The target is a DUF4326 domain-containing protein from Actinomycetes.

Target sequence: MATPRRVRLRRTKGWRKPDDAIVVTRPGPWGNSFDVRELGREPAIEAHRRWLLEERPDLVERARTELAGRDLCCWCPEDVPCHADTLLALANP

Starting nanobody, numbered sequentially along the chain: QVQLQESGGGLVQPGGSLRLSCAASGTSEYFFAVGWYRQAPGKERELVASIFPFGLRLYAESVEGRFTISRDNVKNTLYLQMNSLKPEDTAMYYCRDFIHKSWGQGTQVTVSS

Modelled complex:
């Protein structure tokens, strides 16, 4: 019933990742290799989305098995777009 | 790994034109998201132009309207057409592959009368 969502990673004392959430930051297969600081937020997110669909359909299929129903952890503030939004959409069609 | 090689730099008069090329080689087949940086003496590298797989092209404000980025996926080559060149365009120009984080060796562009 609960819709999977983004969870913001924190460096504050006492904060812990929820047990069932998956970290989707770099390094790792779920990170966005297109740097937001270099390219701008929206181009980097769209480049990542197109790269997944066009060059890494294997990762799209993995997202549907490994990330489905899971909250996804990233560093981005909750009020800005993030590649985790792409992964949530791809994993939970 | 992607290896990048720039060419086409040189000395040109103000108002002139140059076309820079960047050839990719190694195990990659073609560019996915790529661009051009430049670095003038004593300054930091700055992104000049980028091209993305969905056809989006972005330019620094200082070169918009004068520079055009393009690519040839058959030749696996990235281009920068530079028109209406100014002395402030003088810099070493570098090709950048954004996914592999690769740089070329650079090609010098000098604009002086």
């Amino acid at each position: 019933m609960a819709t999977p969502r983004r969870v913001r990673l924190r460096r504050t004392k006492g904060w812990r990742k929820p047990d069932d959430a998956i970290v989707v930051t770099r390094p790792g297969p779920w990170g966005n290799s297109f740097d937001v600081r270099e390219l701008g937020r929206e181009p980097a997110i769209e480049a990542h989305r197109r790269w997944l669909l066009e060059e890494r359909p294997d990762l799209v299929e993995r997202a549907r098995t490994e990330l489905a129903g899971r909250d996804l952890c990233c560093w981005c503030p909750e009020d800005v777009p993030c590649h985790a939004d792409t992964l949530l959409a791809l994993a939970n069609p | 790994q992607v290896q990048l090689q720039e060419s086409g730099g040189g000395l040109v008069q103000p108002g002139g034109s140059l076309r820079l090329s960047c050839a990719a080689s190694g195990t990659s087949e073609y560019f996915f998201a790529v661009g051009w940086y430049r670095q003038a003496p004593g300054k930091e590298r700055e992104l000049v132009a980028s091209i993305f797989p969905f056809g989006l092209r972005l330019y620094a404000e200082s070169v918009e309207g004068r520079f055009t980025i393009s690519r040839d996926n058959v030749k696996n080559t990235l281009y920068l057409q530079m028109n209406s060149l100014k002395p402030e365009d003088t810099a070493m120009y570098y090709c950048r592959d954004f996914i592999h984080k690769s740089w070329g060796q650079g090609t010098q562009v000098t604009v002086s009368s």

Every structure and every effect on binding described here is a computational prediction, not a measurement.

In the starting design, CDR2 residue Phe52 rests against the target's Leu39, Pro43 and Ala47. What does the mutation F52I do?

Result: The variant ranks lower, and the starting design remains the incumbent, the best so far. The complex cannot be modelled reliably, but one possibility is that isoleucine covers this nonpolar patch less well than a broad ring.

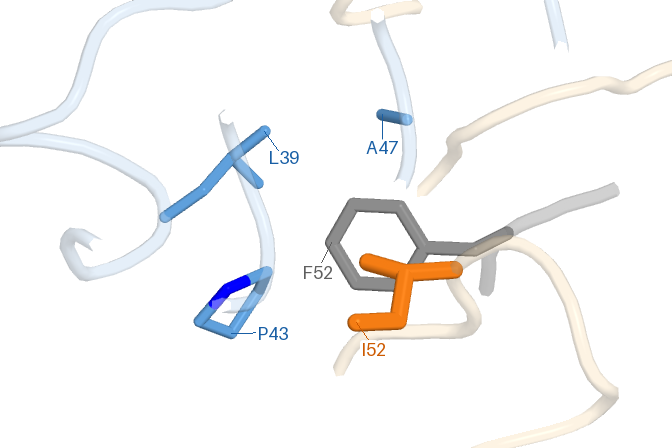
F52I beside the target's Leu39, Pro43 and Ala47, with the old side chain in gray, the new one in orange and target residues in blue. These views use one predicted model apiece and draw its polar contacts as dashes; the text goes by what most predictions agree on, which may be fewer bonds.

Phe32 in CDR1 lies against the target's Phe34, Trp51 and Glu55, while Phe98 in CDR3 meets its Glu38 and Leu39. How do F32Y and F98N fare together?

Result: The pair is strongly disfavored by the calculation, and the binder's placement is uncertain. Both mutations add polarity to the interface, which may be costly, but their effects cannot be separated.

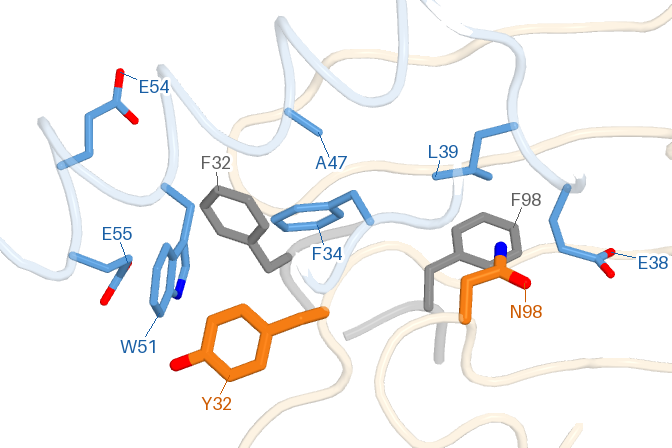
F32Y and F98N, with target residues including Phe34, Glu38, Leu39 and Trp51.

Arg96 in CDR3 forms a salt bridge with the target's Glu38. What if R96Y is combined with F32Y, which alters the ring lying against the target's Phe34, Trp51 and Glu55?

Result: This variant ranks far lower and has no dependable binding geometry. Tyrosine cannot replace arginine's charge, although the added hydroxyl at position 32 could also contribute.

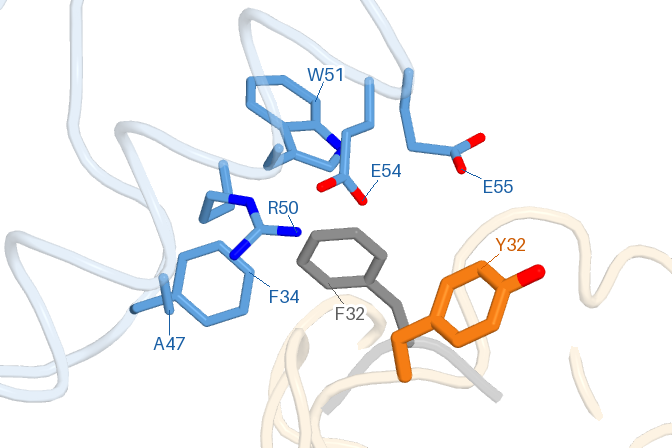
F32Y laid onto the earlier design's pose, near the target's Phe34, Trp51 and Glu55.

What happens with R96Y alone, which replaces the salt-bridge partner of the target's Glu38 and leaves the binder's Phe32 intact?

Result: The modelled interaction again gets much weaker, with no trustworthy pose. R96Y is enough for a large loss, probably because the charge pair is gone, so the previous variant says little about F32Y.

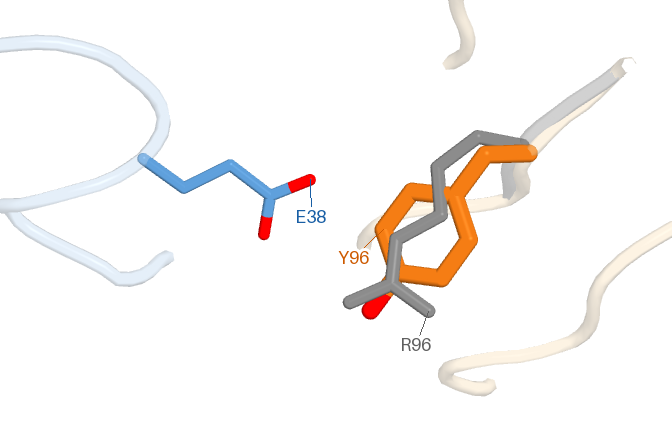
R96Y laid onto the earlier design's pose, beside the target's Glu38.

Ile99 in CDR3 sits against the target's Phe34 and Trp51. Does swapping it for its isomer, I99L, matter?

Result: I99L is predicted to boost binding greatly, and this variant becomes the incumbent. Leu99 touches the same aromatic residues, and the binder's Phe98 now reaches the target's Phe34 too. Leucine branches farther from the backbone than isoleucine, which may let the loop settle more comfortably against the rings.

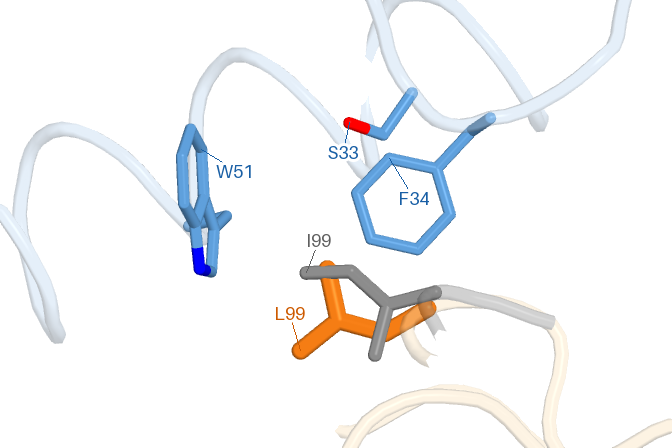
I99L with the target's Ser33, Phe34 and Trp51.

With Leu99 in place, the binder's Phe52 still covers the target's Leu39, Pro43 and Ala47. How does F52I fare in this setting?

Result: It ranks lower than the incumbent. Ile52 contacts the target's Pro43 and Glu46 but gives up Leu39 and Ala47, while the binder's Pro53 meets the target's Arg50. The smaller side chain seems unable to span the nonpolar patch.

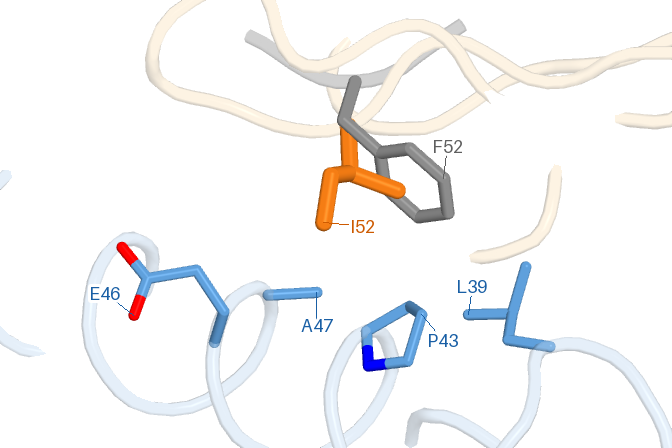
F52I with the target's Leu39, Pro43, Glu46 and Ala47.

The incumbent's Phe98 contacts the target's Phe34, Glu38 and Leu39, and its Leu99 contacts Phe34 and Trp51. What follows from F98H together with L99I?

Result: The combination is predicted to be highly deleterious. His98 keeps Phe34 and Leu39 but loses Glu38, Ile99 keeps leucine's partners, and the binder's Phe52 parts from the target's Pro43. Since L99I undoes a large gain, it could explain the drop without any harm from histidine.

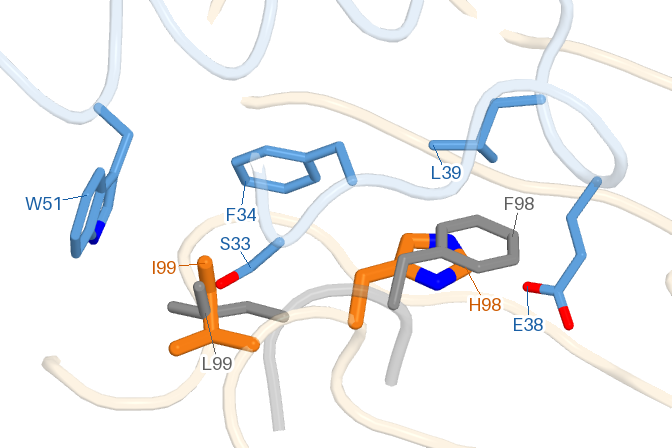
F98H and L99I with the target's Ser33, Phe34, Glu38, Leu39 and Trp51.

Phe54 in CDR2 lies along the target's helical residues Glu46, Ala47 and Arg50. What if F54Q is paired with L99F, at the position facing the target's Phe34 and Trp51?

Result: Predicted binding falls steeply. Gln54 only grazes Glu46 and Arg50, Phe99 adds the target's Ser33 to its partners, and the binder's Pro53 meets Arg50. Lost packing at position 54 or excess bulk at position 99 could each be responsible.

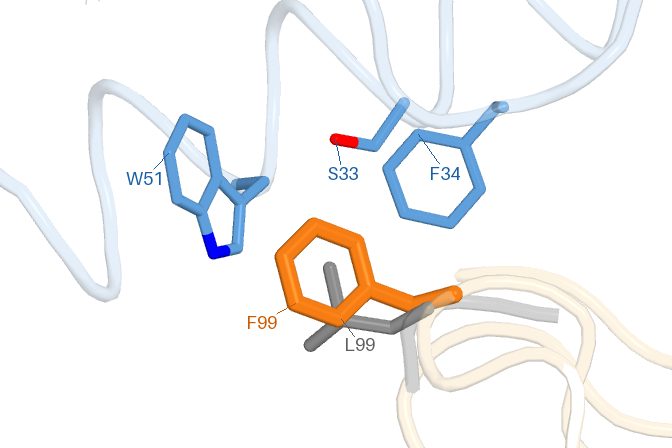
L99F with the target's Ser33, Phe34 and Trp51.

In the incumbent's CDR1, Tyr30 only brushes the target's Glu55, and Ala33 touches its Phe34. How does the variant with Y30R and A33V compare?

Result: It is favored by the calculation and becomes the incumbent, carrying Leu99 forward. Arg30 makes no lasting contact, whereas Val33 reaches both Phe34 and Leu39 on the target. The binder's Tyr37 stops packing against Glu38, and its Phe98 leaves Phe34. Fuller nonpolar packing by valine is a plausible cause, but neither mutation is tested alone.

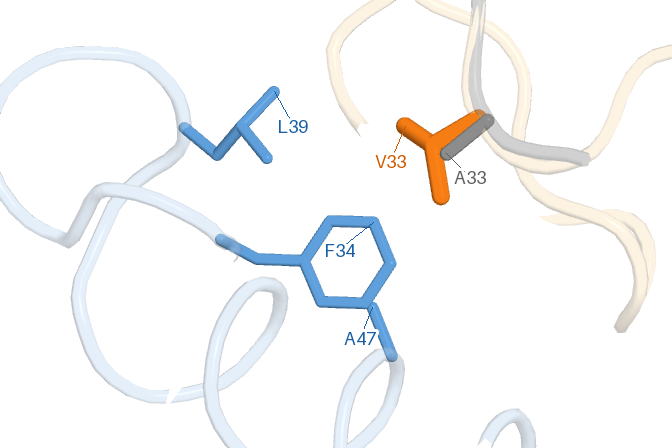
A33V with the target's Phe34, Leu39 and Ala47.

The binder's Val33 now touches the target's Phe34 and Leu39, and its Phe54 lies along Glu46, Ala47 and Arg50. What is the effect of V33A with F54E?

Result: The modelled interaction gets weaker. Ala33 loses Leu39, the binder's Tyr37 and Phe98 regain their earlier packing, and its Leu56 leaves the target's Pro43. The new glutamate forms a salt bridge with the target's Arg50 but also sits near the target's own Glu54. Charge repulsion and reduced packing at either mutated position may outweigh the new bridge.

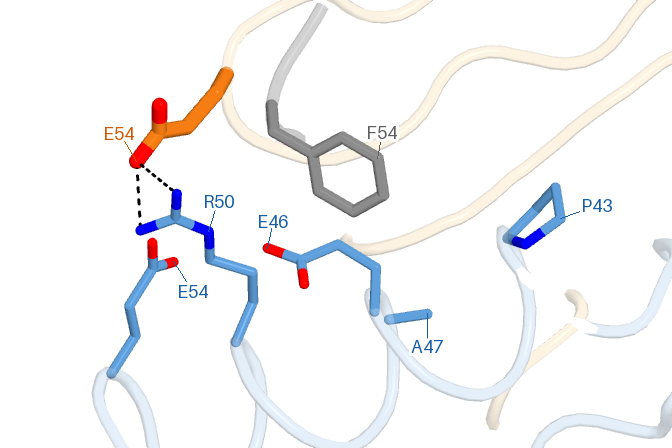
F54E with the target's Pro43, Glu46, Ala47, Arg50 and Glu54.

Ser50 in CDR2 makes only glancing contact with the target's Leu39, while the binder's Phe98 presses against Glu38 and Leu39. How do S50N and F98L perform together?

Result: The variant ranks far below the incumbent. Both new residues keep the old partners, so the contacts do not explain the drop. Leucine may fill the space less well than a ring, or asparagine may fit poorly.

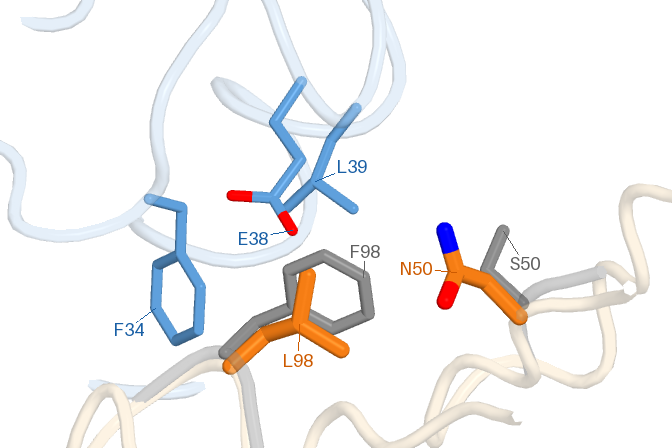
F98L and S50N with the target's Phe34, Glu38 and Leu39.

Leu58 in CDR2 skims the target's Leu39 and Pro43. What if L58F accompanies F98L, which replaces the ring lying against the target's Glu38 and Leu39?

Result: This exchange is predicted to diminish binding sharply, and no reliable complex emerges. A ring added at one position evidently does not make up for a ring removed at the other, though either mutation could be at fault.

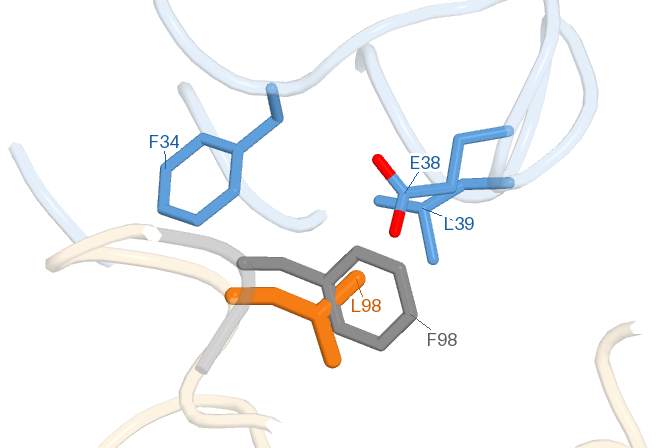
F98L with the target's Phe34, Glu38 and Leu39.

The binder's Phe98 touches the target's acidic Glu38 as well as its nonpolar Leu39. What does a positive charge, F98R, do here?

Result: The calculation strongly disfavors it and cannot place the binder with confidence. Despite the neighboring acid, this position appears to need nonpolar packing more than a charge.

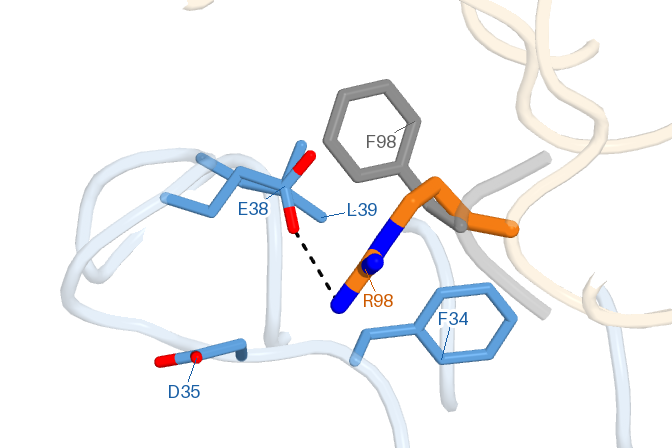
F98R with the target's Phe34, Asp35, Glu38 and Leu39.

Pro53 in CDR2 has no persistent target partner in the incumbent, while the binder's Arg96 pairs with the target's Glu38. What comes of P53L with R96D?

Result: The variant ranks much lower, and its pose is uncertain. Aspartate would put a negative charge opposite Glu38, a likely penalty, though removing proline might also reshape CDR2.

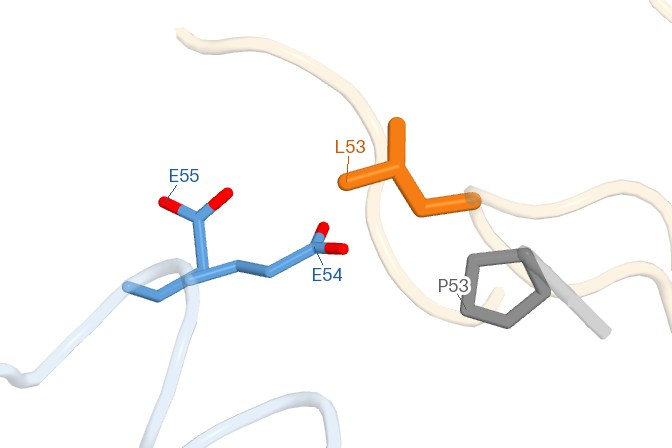
P53L with the target's Glu54 and Glu55.

How does R96N fare, with a small neutral amide replacing the arginine that bridges to the target's Glu38?

Result: It is predicted to be very deleterious. Asn96 makes no stable contact, and the binder's Lys101 loses its hydrogen bond to the backbone of the target's Ser33. New packing of the binder's Leu47 against Glu38 and Phe98 against Phe34 does not compensate. With the tyrosine and aspartate variants, this suggests a need for arginine's charge and reach.

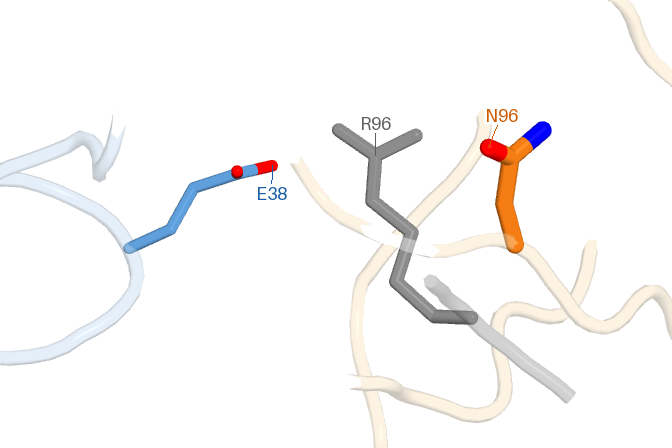
R96N beside the target's Glu38.

What does F52V do to the incumbent, whose Phe52 spans the target's Leu39, Pro43 and Ala47?

Result: The modelled interaction gets far weaker. Val52 scarcely reaches Leu39 and Pro43. The binder's Phe54 also loses Ala47 and its Leu56 loses Pro43, although Pro53 gains the target's Arg50. As with isoleucine, the side chain seems too small, and the ring may also help position the rest of CDR2.

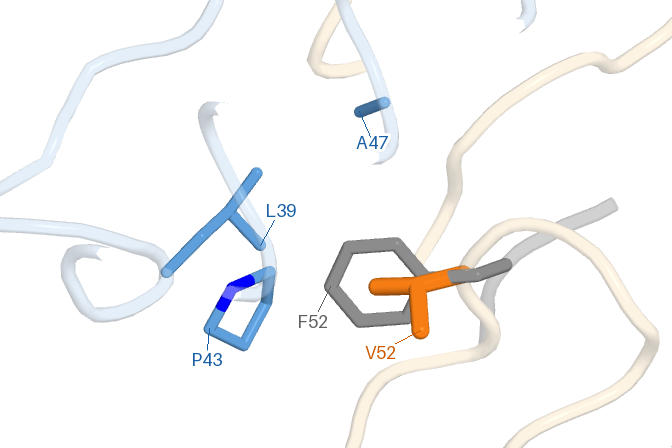
F52V with the target's Leu39, Pro43 and Ala47.

The incumbent's Phe32 contacts the target's Phe34, Arg50, Trp51 and Glu55. What is the effect of F32L?

Result: The mutation is predicted to be roughly neutral, and the incumbent is kept. Leu32 has no consistent contact with the target, so the ring apparently contributes less than its contacts suggest.

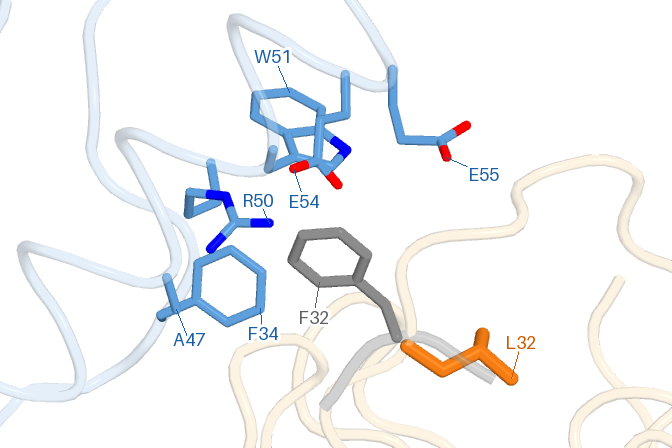
F32L with target residues including Phe34, Arg50, Trp51 and Glu55.

The binder's Leu58 lightly touches the target's Leu39 and Pro43. How does L58F fare with the binder's Phe98 left in place?

Result: It ranks far lower. Phe58 does rest against Pro43, so the contacts offer no clear explanation, though the ring may crowd neighboring CDR2 side chains. This mutation alone could account for the earlier loss with L58F and F98L.

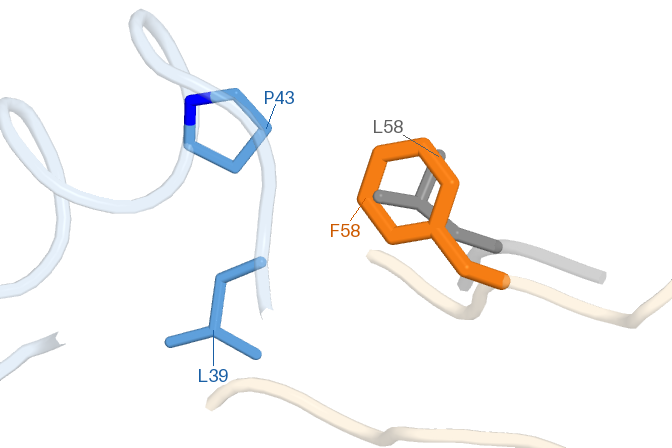
L58F with the target's Leu39 and Pro43.

The best design overall carries Y30R, A33V and I99L. It ranks far higher than the starting design, and its interface is predicted with confidence.

Final sequence: QVQLQESGGGLVQPGGSLRLSCAASGTSERFFVVGWYRQAPGKERELVASIFPFGLRLYAESVEGRFTISRDNVKNTLYLQMNSLKPEDTAMYYCRDFLHKSWGQGTQVTVSS

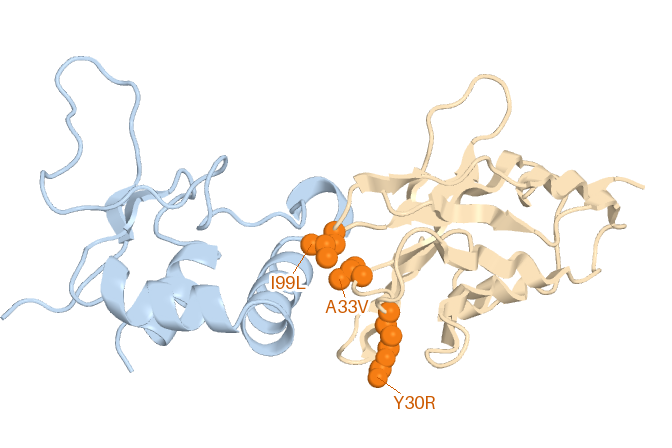
The whole final complex, with the target in pale blue, the binder in pale orange and side chains that differ from the start as orange spheres.

The predictions favor a binder that covers the target's nonpolar Phe34, Leu39, Pro43, Ala47 and Trp51 while pairing a charge with Glu38. On the binder, that means Arg96 for the salt bridge, with Tyr37 hydrogen-bonding to the same glutamate. It also means Phe52 across Leu39, Pro43 and Ala47, and leucine in preference to isoleucine at position 99, against Phe34 and Trp51. Phenylalanine is the best-supported choice at position 98, against Glu38 and Leu39, and at position 54, along the helix, although most alternatives were tested alongside other mutations. Val33 is favored together with Arg30, while position 32 tolerates leucine.

The calculations argue against removing the charge at position 96, shrinking position 52 to isoleucine or valine, placing arginine at position 98 or enlarging Leu58 to phenylalanine. Side-chain shape appears to matter as much as polarity, and an added contact or salt bridge does not by itself make a design rank higher.